Researcher: The target is a CPCC family cysteine-rich protein from Actinomycetes, possibly just one domain of it. Its site mixes helices, strands and loops, with both aromatic and charged side chains.

Target sequence: MEPRRRGCLHSSPARRAGRCPRTSQSADNALLESRWVRARLALKMGGMHLRYPCVCCGHLTLNDGPDSHQICPVCFWEDDVMHVRWPDRAGGANRSSLLDAQRDFIAIGACEGRFLEHVRPPDGDEPLDPNWRPIDLSRDRFESWAASVAAWPDDLTVLYWWRYRDNGFWRRG

Starting minibinder, 81 residues in three helices: DDDEDLFKELKKLTSEQRKELKYELRKIQEKFRKKLEEFLQNTPADVEDEEEFFEKFMKKYRKRRKERRKRIREFIKRVLK

The two are predicted to dock like this:
């Protein structure tokens, strides 16, 4: 059974008024975001090919992204950022929601059972992104599609939930 | 839906062919993102029927998925004869 995120996502006024319990998330999130940016810059300045994590399995398998629509060879998830913005929603490029795909990858090694003969273990140049973690609905917040009509961010990596601490969120609107 | 057969054929592409396919698909993605942004900007801030909104929203994604799959199949037929 997948937990619903409606209470937190539908609490837009509570976020502005501090209705959701807030810690010193703004300072912590700025620190985490700075570390993410610094890590990406260091890789680029070192001449290394920049890789993006697959949001389903966390391995650095994508050579473009986010929203590249590449298929991760480790778990077979297609990189469609709609599923990152609304991780409980199926029917984008993938039949499964991101939440279901992460659970299935942990359980069976693919984002969906029908891809088991197509996946493979990660290669040595495809390590787990040390910053990535699976979604944890007790600490991660996601936009409610019913409560918010917002443009997409220019930098789609702000949608990566692991960049934020408890109840952190990429939007303040 | 022949996604499994499509993905088998995708594995047969060379790196250069995959790069070419990615380039062709970018036009679909760019057009879609602009249309989606317009849809979201024109949606009222207070949506009364969440399920109806979700269905309209997801209908756009399903259309893009179909367009992408069709383009990929056409590409595969052209290069893997």

How are substitutions in the binder judged?

Modeller: Each variant is built on the running best and compared with it. Every effect comes from scoring a predicted interface, so structures and outcomes are computed, not measured.

Researcher: What does R68Y do? The binder's Arg68, in helix 3, rests on target His69 and forms a salt bridge with target Glu78.

Modeller: Computed binding goes down, and no reliable pose emerges. Tyrosine cannot supply that charge pairing, which may be part of the cost.

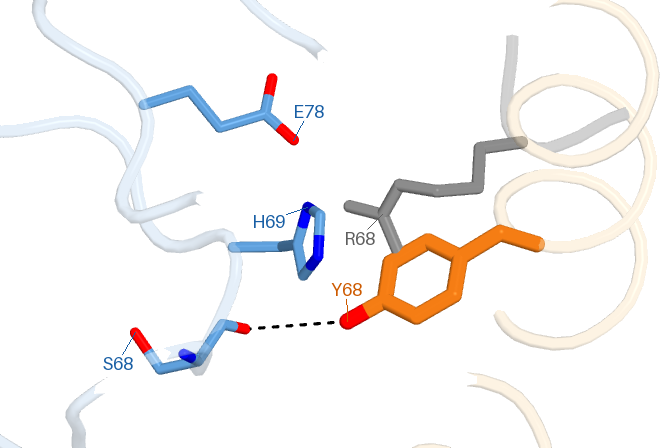
R68Y near target Ser68, His69 and Glu78, with the old side chain gray, the new one orange and target residues blue. These views use one predicted model apiece and draw its polar contacts as dashes; a bond that most other predictions lack is treated as absent in the text.

Researcher: And R68Y together with F7Y and Q41L? Phe7, in helix 1, lies against target Ile71, Phe76 and Phe115, while Gln41, in helix 2, grazes target Ala151.

Modeller: This variant is predicted to bind worse. The binder shifts: Tyr7 meets target Pro73, Leu41 brushes Val149, and Tyr68 lies on His69 and hydrogen-bonds to the Ser68 backbone. Helix 1 loses contacts with target Arg114 and His118, though no single substitution can be blamed.

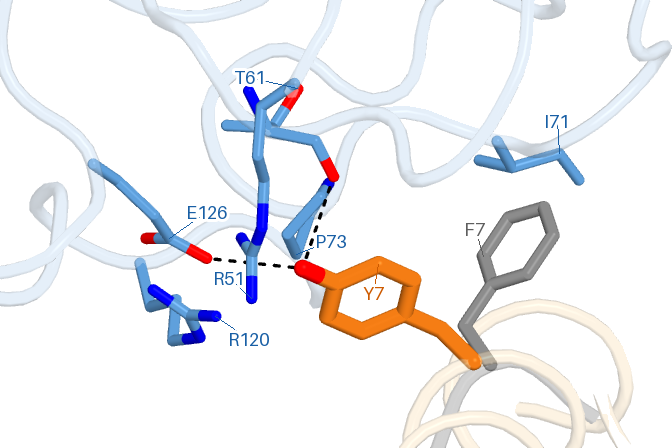
F7Y with the old binder laid onto the new pose, near target residues including Ile71 and Pro73.

Researcher: What about F7Y alone, at that same three-residue patch?

Modeller: It comes out behind in the prediction, with no dependable pose. The added hydroxyl probably suits those nonpolar neighbours poorly.

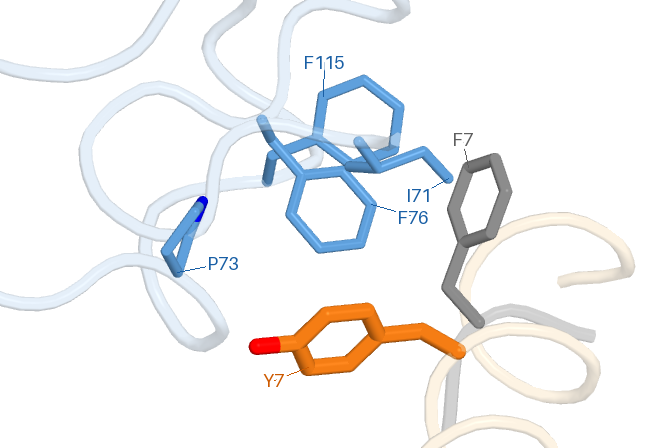
F7Y beside target Ile71, Pro73, Phe76 and Phe115.

Researcher: How about L36F with R69L? Leu36, in helix 2, touches target Trp152. Arg69, in helix 3, pairs with target Glu78 and hydrogen-bonds to the Ala93 backbone.

Modeller: The pair is predicted to diminish binding, and the pose is uncertain. Leucine can make neither of arginine's polar bonds, but the bulkier Phe36 could also be responsible.

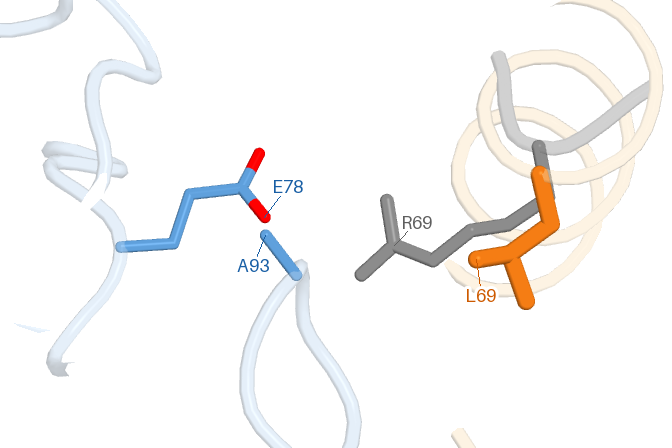
R69L beside target Glu78 and Ala93.

Researcher: What if Leu36, on target Trp152, becomes L36E, along with D49S? Asp49 is a binder loop residue with no lasting target contact.

Modeller: Computed binding goes up sharply, and this becomes the running best. Glu36 hydrogen-bonds to target Trp152, Ser49 skims Trp145, and the binder's Arg33 also settles against Trp152. Tryptophan has a ring NH that can bond to a carboxylate, so a polar partner plausibly suits it, but neither substitution is tested alone.

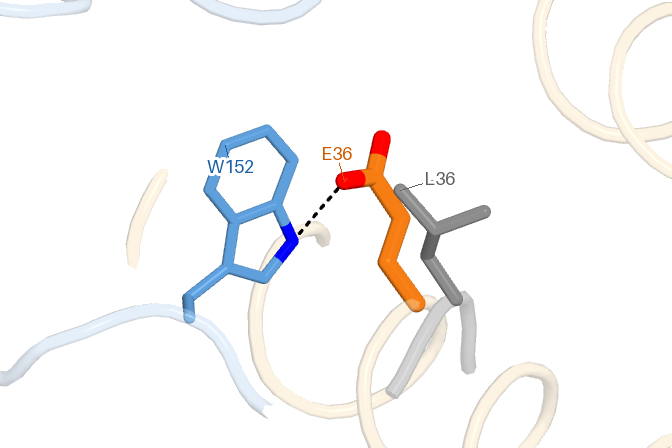
L36E beside target Trp152.

Researcher: From there, what of E36A, E50Q and R68K? Glu36 bonds to target Trp152. Glu50, in helix 3, pairs with target Arg89 and touches Trp145, while Arg68 engages target His69 and Glu78.

Modeller: The variant is far inferior by the score and has no trustworthy pose. Alanine cannot make the hydrogen bond, glutamine lacks the charge, and lysine has less reach than arginine. Any of these might matter.

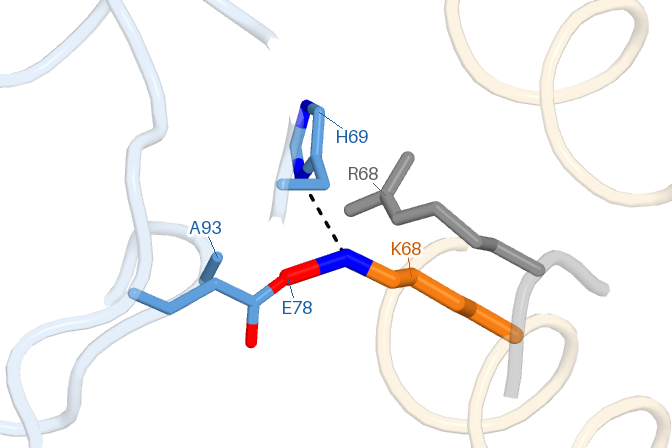
R68K beside target His69, Glu78 and Ala93.

Researcher: And E4P with Y61Q? Glu4, in helix 1, touches target Phe115 and His118, near the like-charged Glu117. Tyr61, in helix 3, hydrogen-bonds to target Asp80 and lies against Met82 and Gly92.

Modeller: Predicted binding is about level, so neither is kept. Pro4 retains both packing partners and adds target Phe76, while Gln61 only grazes the tyrosine's former neighbours.

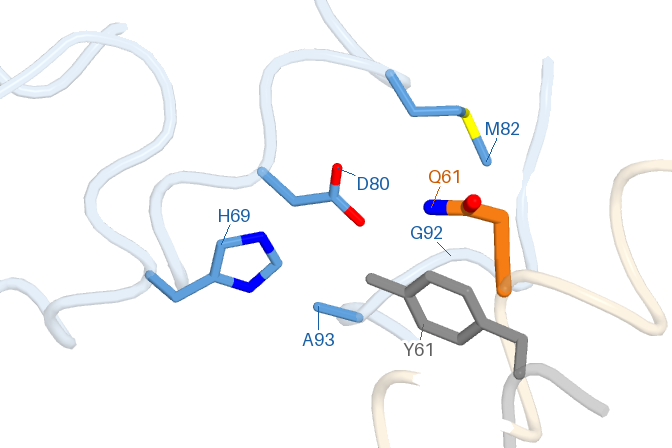
Y61Q among target His69, Asp80, Met82, Gly92 and Ala93.

Researcher: What happens with only E4P, next to target Phe115 and His118?

Modeller: It comes out behind in the prediction. Pro4 again reaches target Phe76, but the binder's Asp3 and Arg26 lose their salt bridges to target Arg114 and Asp64. Proline may disturb the start of the helix. Since those losses also occur in the previous variant, Y61Q apparently offsets a cost there.

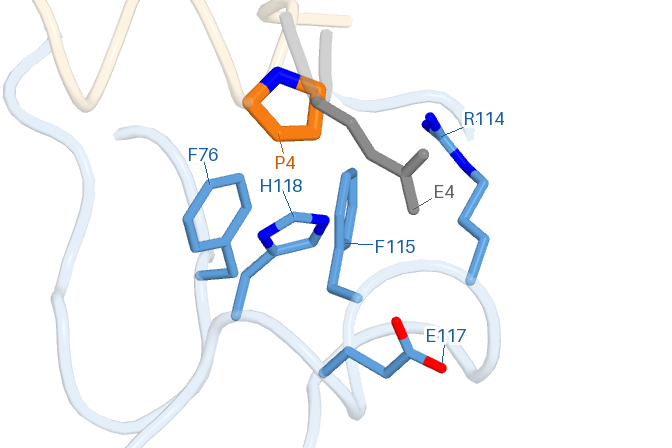
E4P near target Phe76, Arg114, Phe115, Glu117 and His118.

Researcher: How do K8F, K22R and S49T fare? Lys8 and Ser49 only brush target His118 and Trp145, respectively. Lys22, in helix 2, lies against target Asn63 and Asp64, bonding to the Asn63 backbone.

Modeller: They are predicted to bind much worse. Phe8 finds no stable partner, Thr49 still skims target Trp145, and Arg22 moves to target Gln70. Losing the hold on the Asn63 loop may contribute, though the three effects cannot be separated.

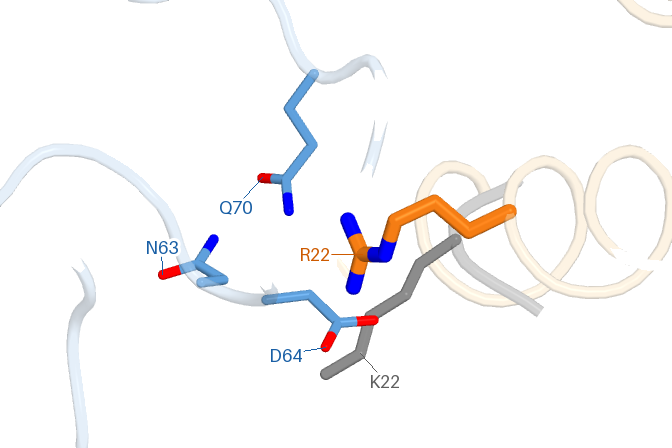
K22R near target Asn63, Asp64 and Gln70.

Researcher: What about I28L and E30A, at helix 2 positions with no persistent target contact?

Modeller: Computed binding goes down. Neither new residue engages the target, yet the binder's Arg68 loses its bonds to target His69 and Glu78. The contacts do not explain how that arises.

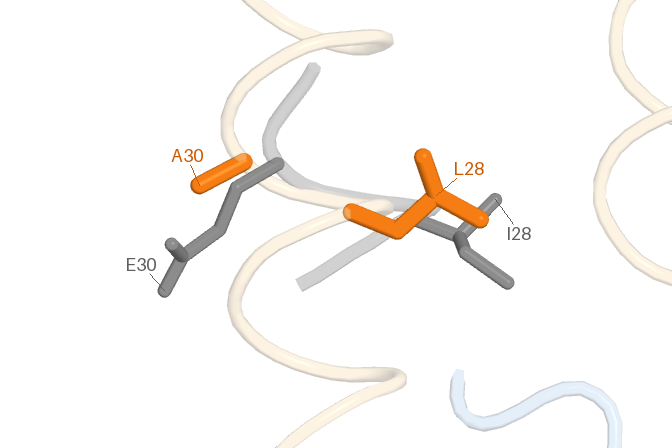
I28L and E30A, with no target residue close enough to be drawn.

Researcher: And D3K, E37N and R64F? Asp3, in helix 1, pairs with target Arg114 and touches Phe115. Glu37, in helix 2, lies on target Ala151 and Trp152, bonding to the latter's backbone. Arg64, in helix 3, currently has no regular partner.

Modeller: Together they are predicted to boost binding, giving a new running best. Lys3 stretches across target Ile71, Phe76 and Phe115 and hydrogen-bonds to Asn94. Asn37 keeps the backbone bond, and Phe64 rests on target His69. The extra packing probably helps, but the credit belongs to the group.

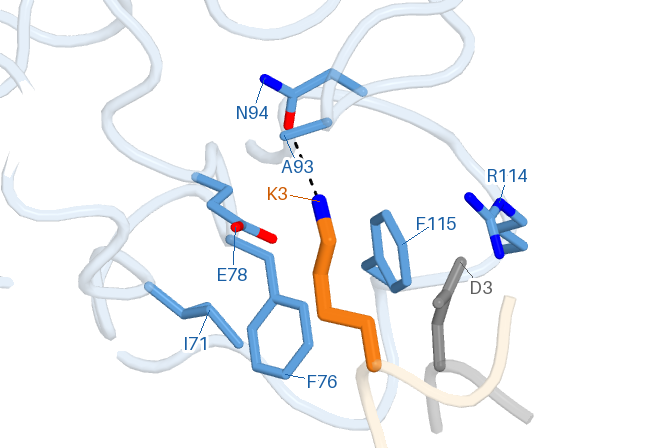
D3K among target Ile71, Phe76, Glu78, Ala93, Asn94, Arg114 and Phe115.

Researcher: What does Y61N do? Tyr61 now hydrogen-bonds to target Asp80 and the Ala93 backbone, and touches Gly92.

Modeller: It is superior by the score and is carried forward. Asn61 keeps just the Asp80 bond, while the binder's Lys3 gains a salt bridge to target Glu78 and a bond to the Ala93 backbone. A smaller polar residue may let that target loop settle differently, which also fits the apparent benefit of Y61Q.

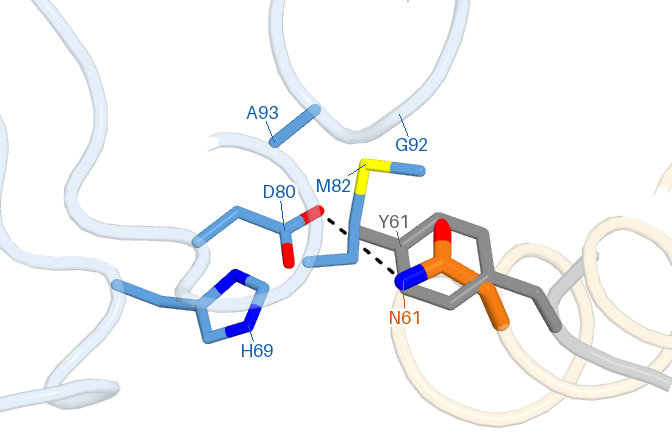
Y61N among target His69, Asp80, Met82, Gly92 and Ala93.

Researcher: How about E50Q with R65A? Glu50 still holds target Arg89 and Trp145. Arg65, in helix 3, lies along target His69, Gly92 and Ala93, bonding to the Gly92 backbone.

Modeller: The pair comes out far behind in the prediction. Gln50 loses the salt bridge and only grazes target Trp145 and its neighbours, and Ala65 has no firm contact. Both variants containing E50Q fall steeply, which suggests its charge matters, although it never appears alone.

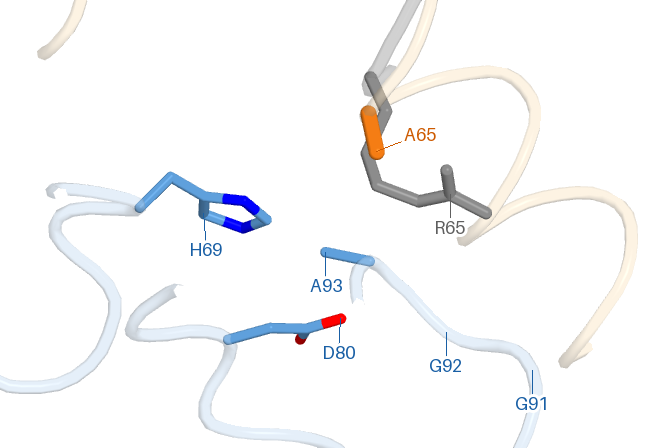
R65A near target His69, Asp80, Gly91, Gly92 and Ala93.

Researcher: And R68Y on this running best, where Arg68 touches target His69 and bonds to the Ser68 backbone?

Modeller: It is predicted to bind worse. Tyr68 keeps the His69 packing but not the hydrogen bond, and the binder's Asn61 lets go of target Asp80. There is no Glu78 salt bridge from this position to lose here, so arginine's flexible reach and hydrogen bonding probably matter too.

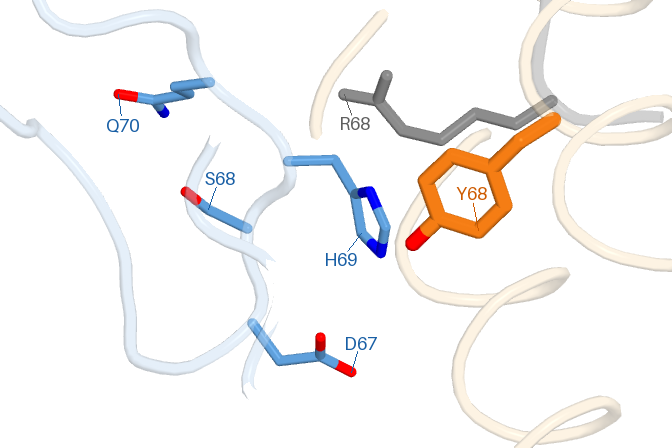
R68Y beside target Asp67, Ser68, His69 and Gln70.

Researcher: What of F7W with R33Y? Phe7 sits on target Ile71, Pro73 and Phe76. Arg33, in helix 2, pairs with target Asp67 and lies against Trp152.

Modeller: Computed binding goes down. Trp7 keeps the same partners, and Tyr33 touches target Trp152 and Leu156 but gives up the salt bridge. Either that lost charge or the larger ring at position 7 could be the cause.

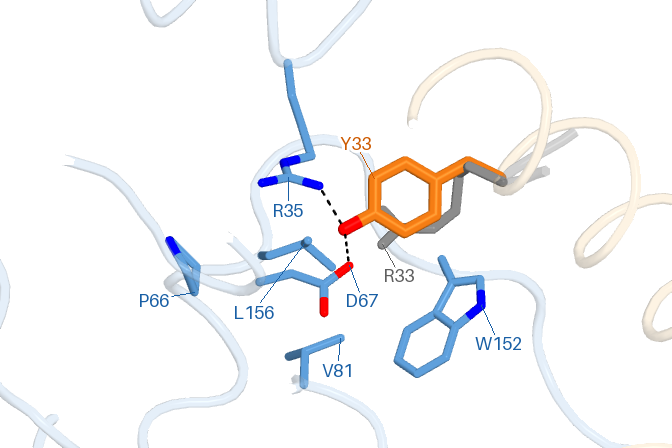
R33Y with the old binder laid onto the new pose, near target residues including Asp67, Trp152 and Leu156.

Researcher: Which design is best overall?

Modeller: The one carrying D3K, L36E, E37N, D49S, Y61N and R64F. It is predicted to bind far better than the start, with a confidently modelled interface.

Its sequence: DDKEDLFKELKKLTSEQRKELKYELRKIQEKFRKKENEFLQNTPADVESEEEFFEKFMKKNRKFRKERRKRIREFIKRVLK

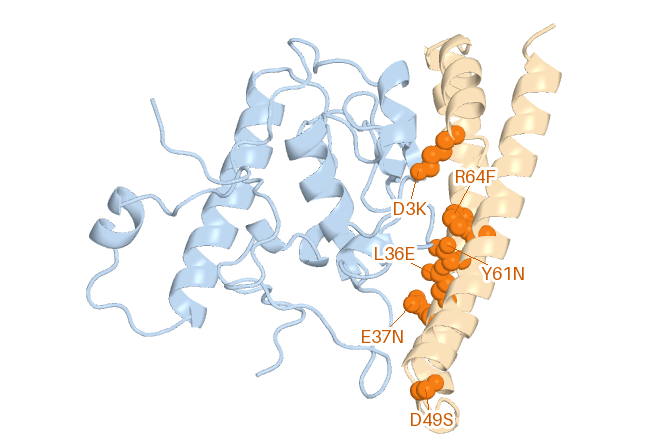
The whole final complex, with the target pale blue, the binder pale orange and side chains that differ from the start as orange spheres.

Researcher: So what does this target want from a binder?

Modeller: The predictions favor nonpolar packing bordered by well-placed polar groups. In helix 1, that means Phe7 on target Ile71, Pro73 and Phe76, with Lys3 reaching Glu78. In helix 2, Glu36 and Asn37 hydrogen-bond to target Trp152, while Lys22, Arg26 and Arg33 meet the acidic loop carrying Asp64 and Asp67.

In helix 3, Phe53, Phe54, Phe57 and Met58, never varied, cover the target's Met82, Trp86 and Trp145 surface. Around them, the predictions favor an acid at 50 for target Arg89, a small polar residue at 61 for Asp80, and Phe64, Arg65 and Arg68 around His69, with Arg69 pairing with Glu78. Several of these preferences rest on grouped substitutions.

The clearest things to avoid are tyrosine at 7 or 68 and proline at 4. More tentatively, the predictions argue against removing the charge at 33, 36, 50, 65 or 69.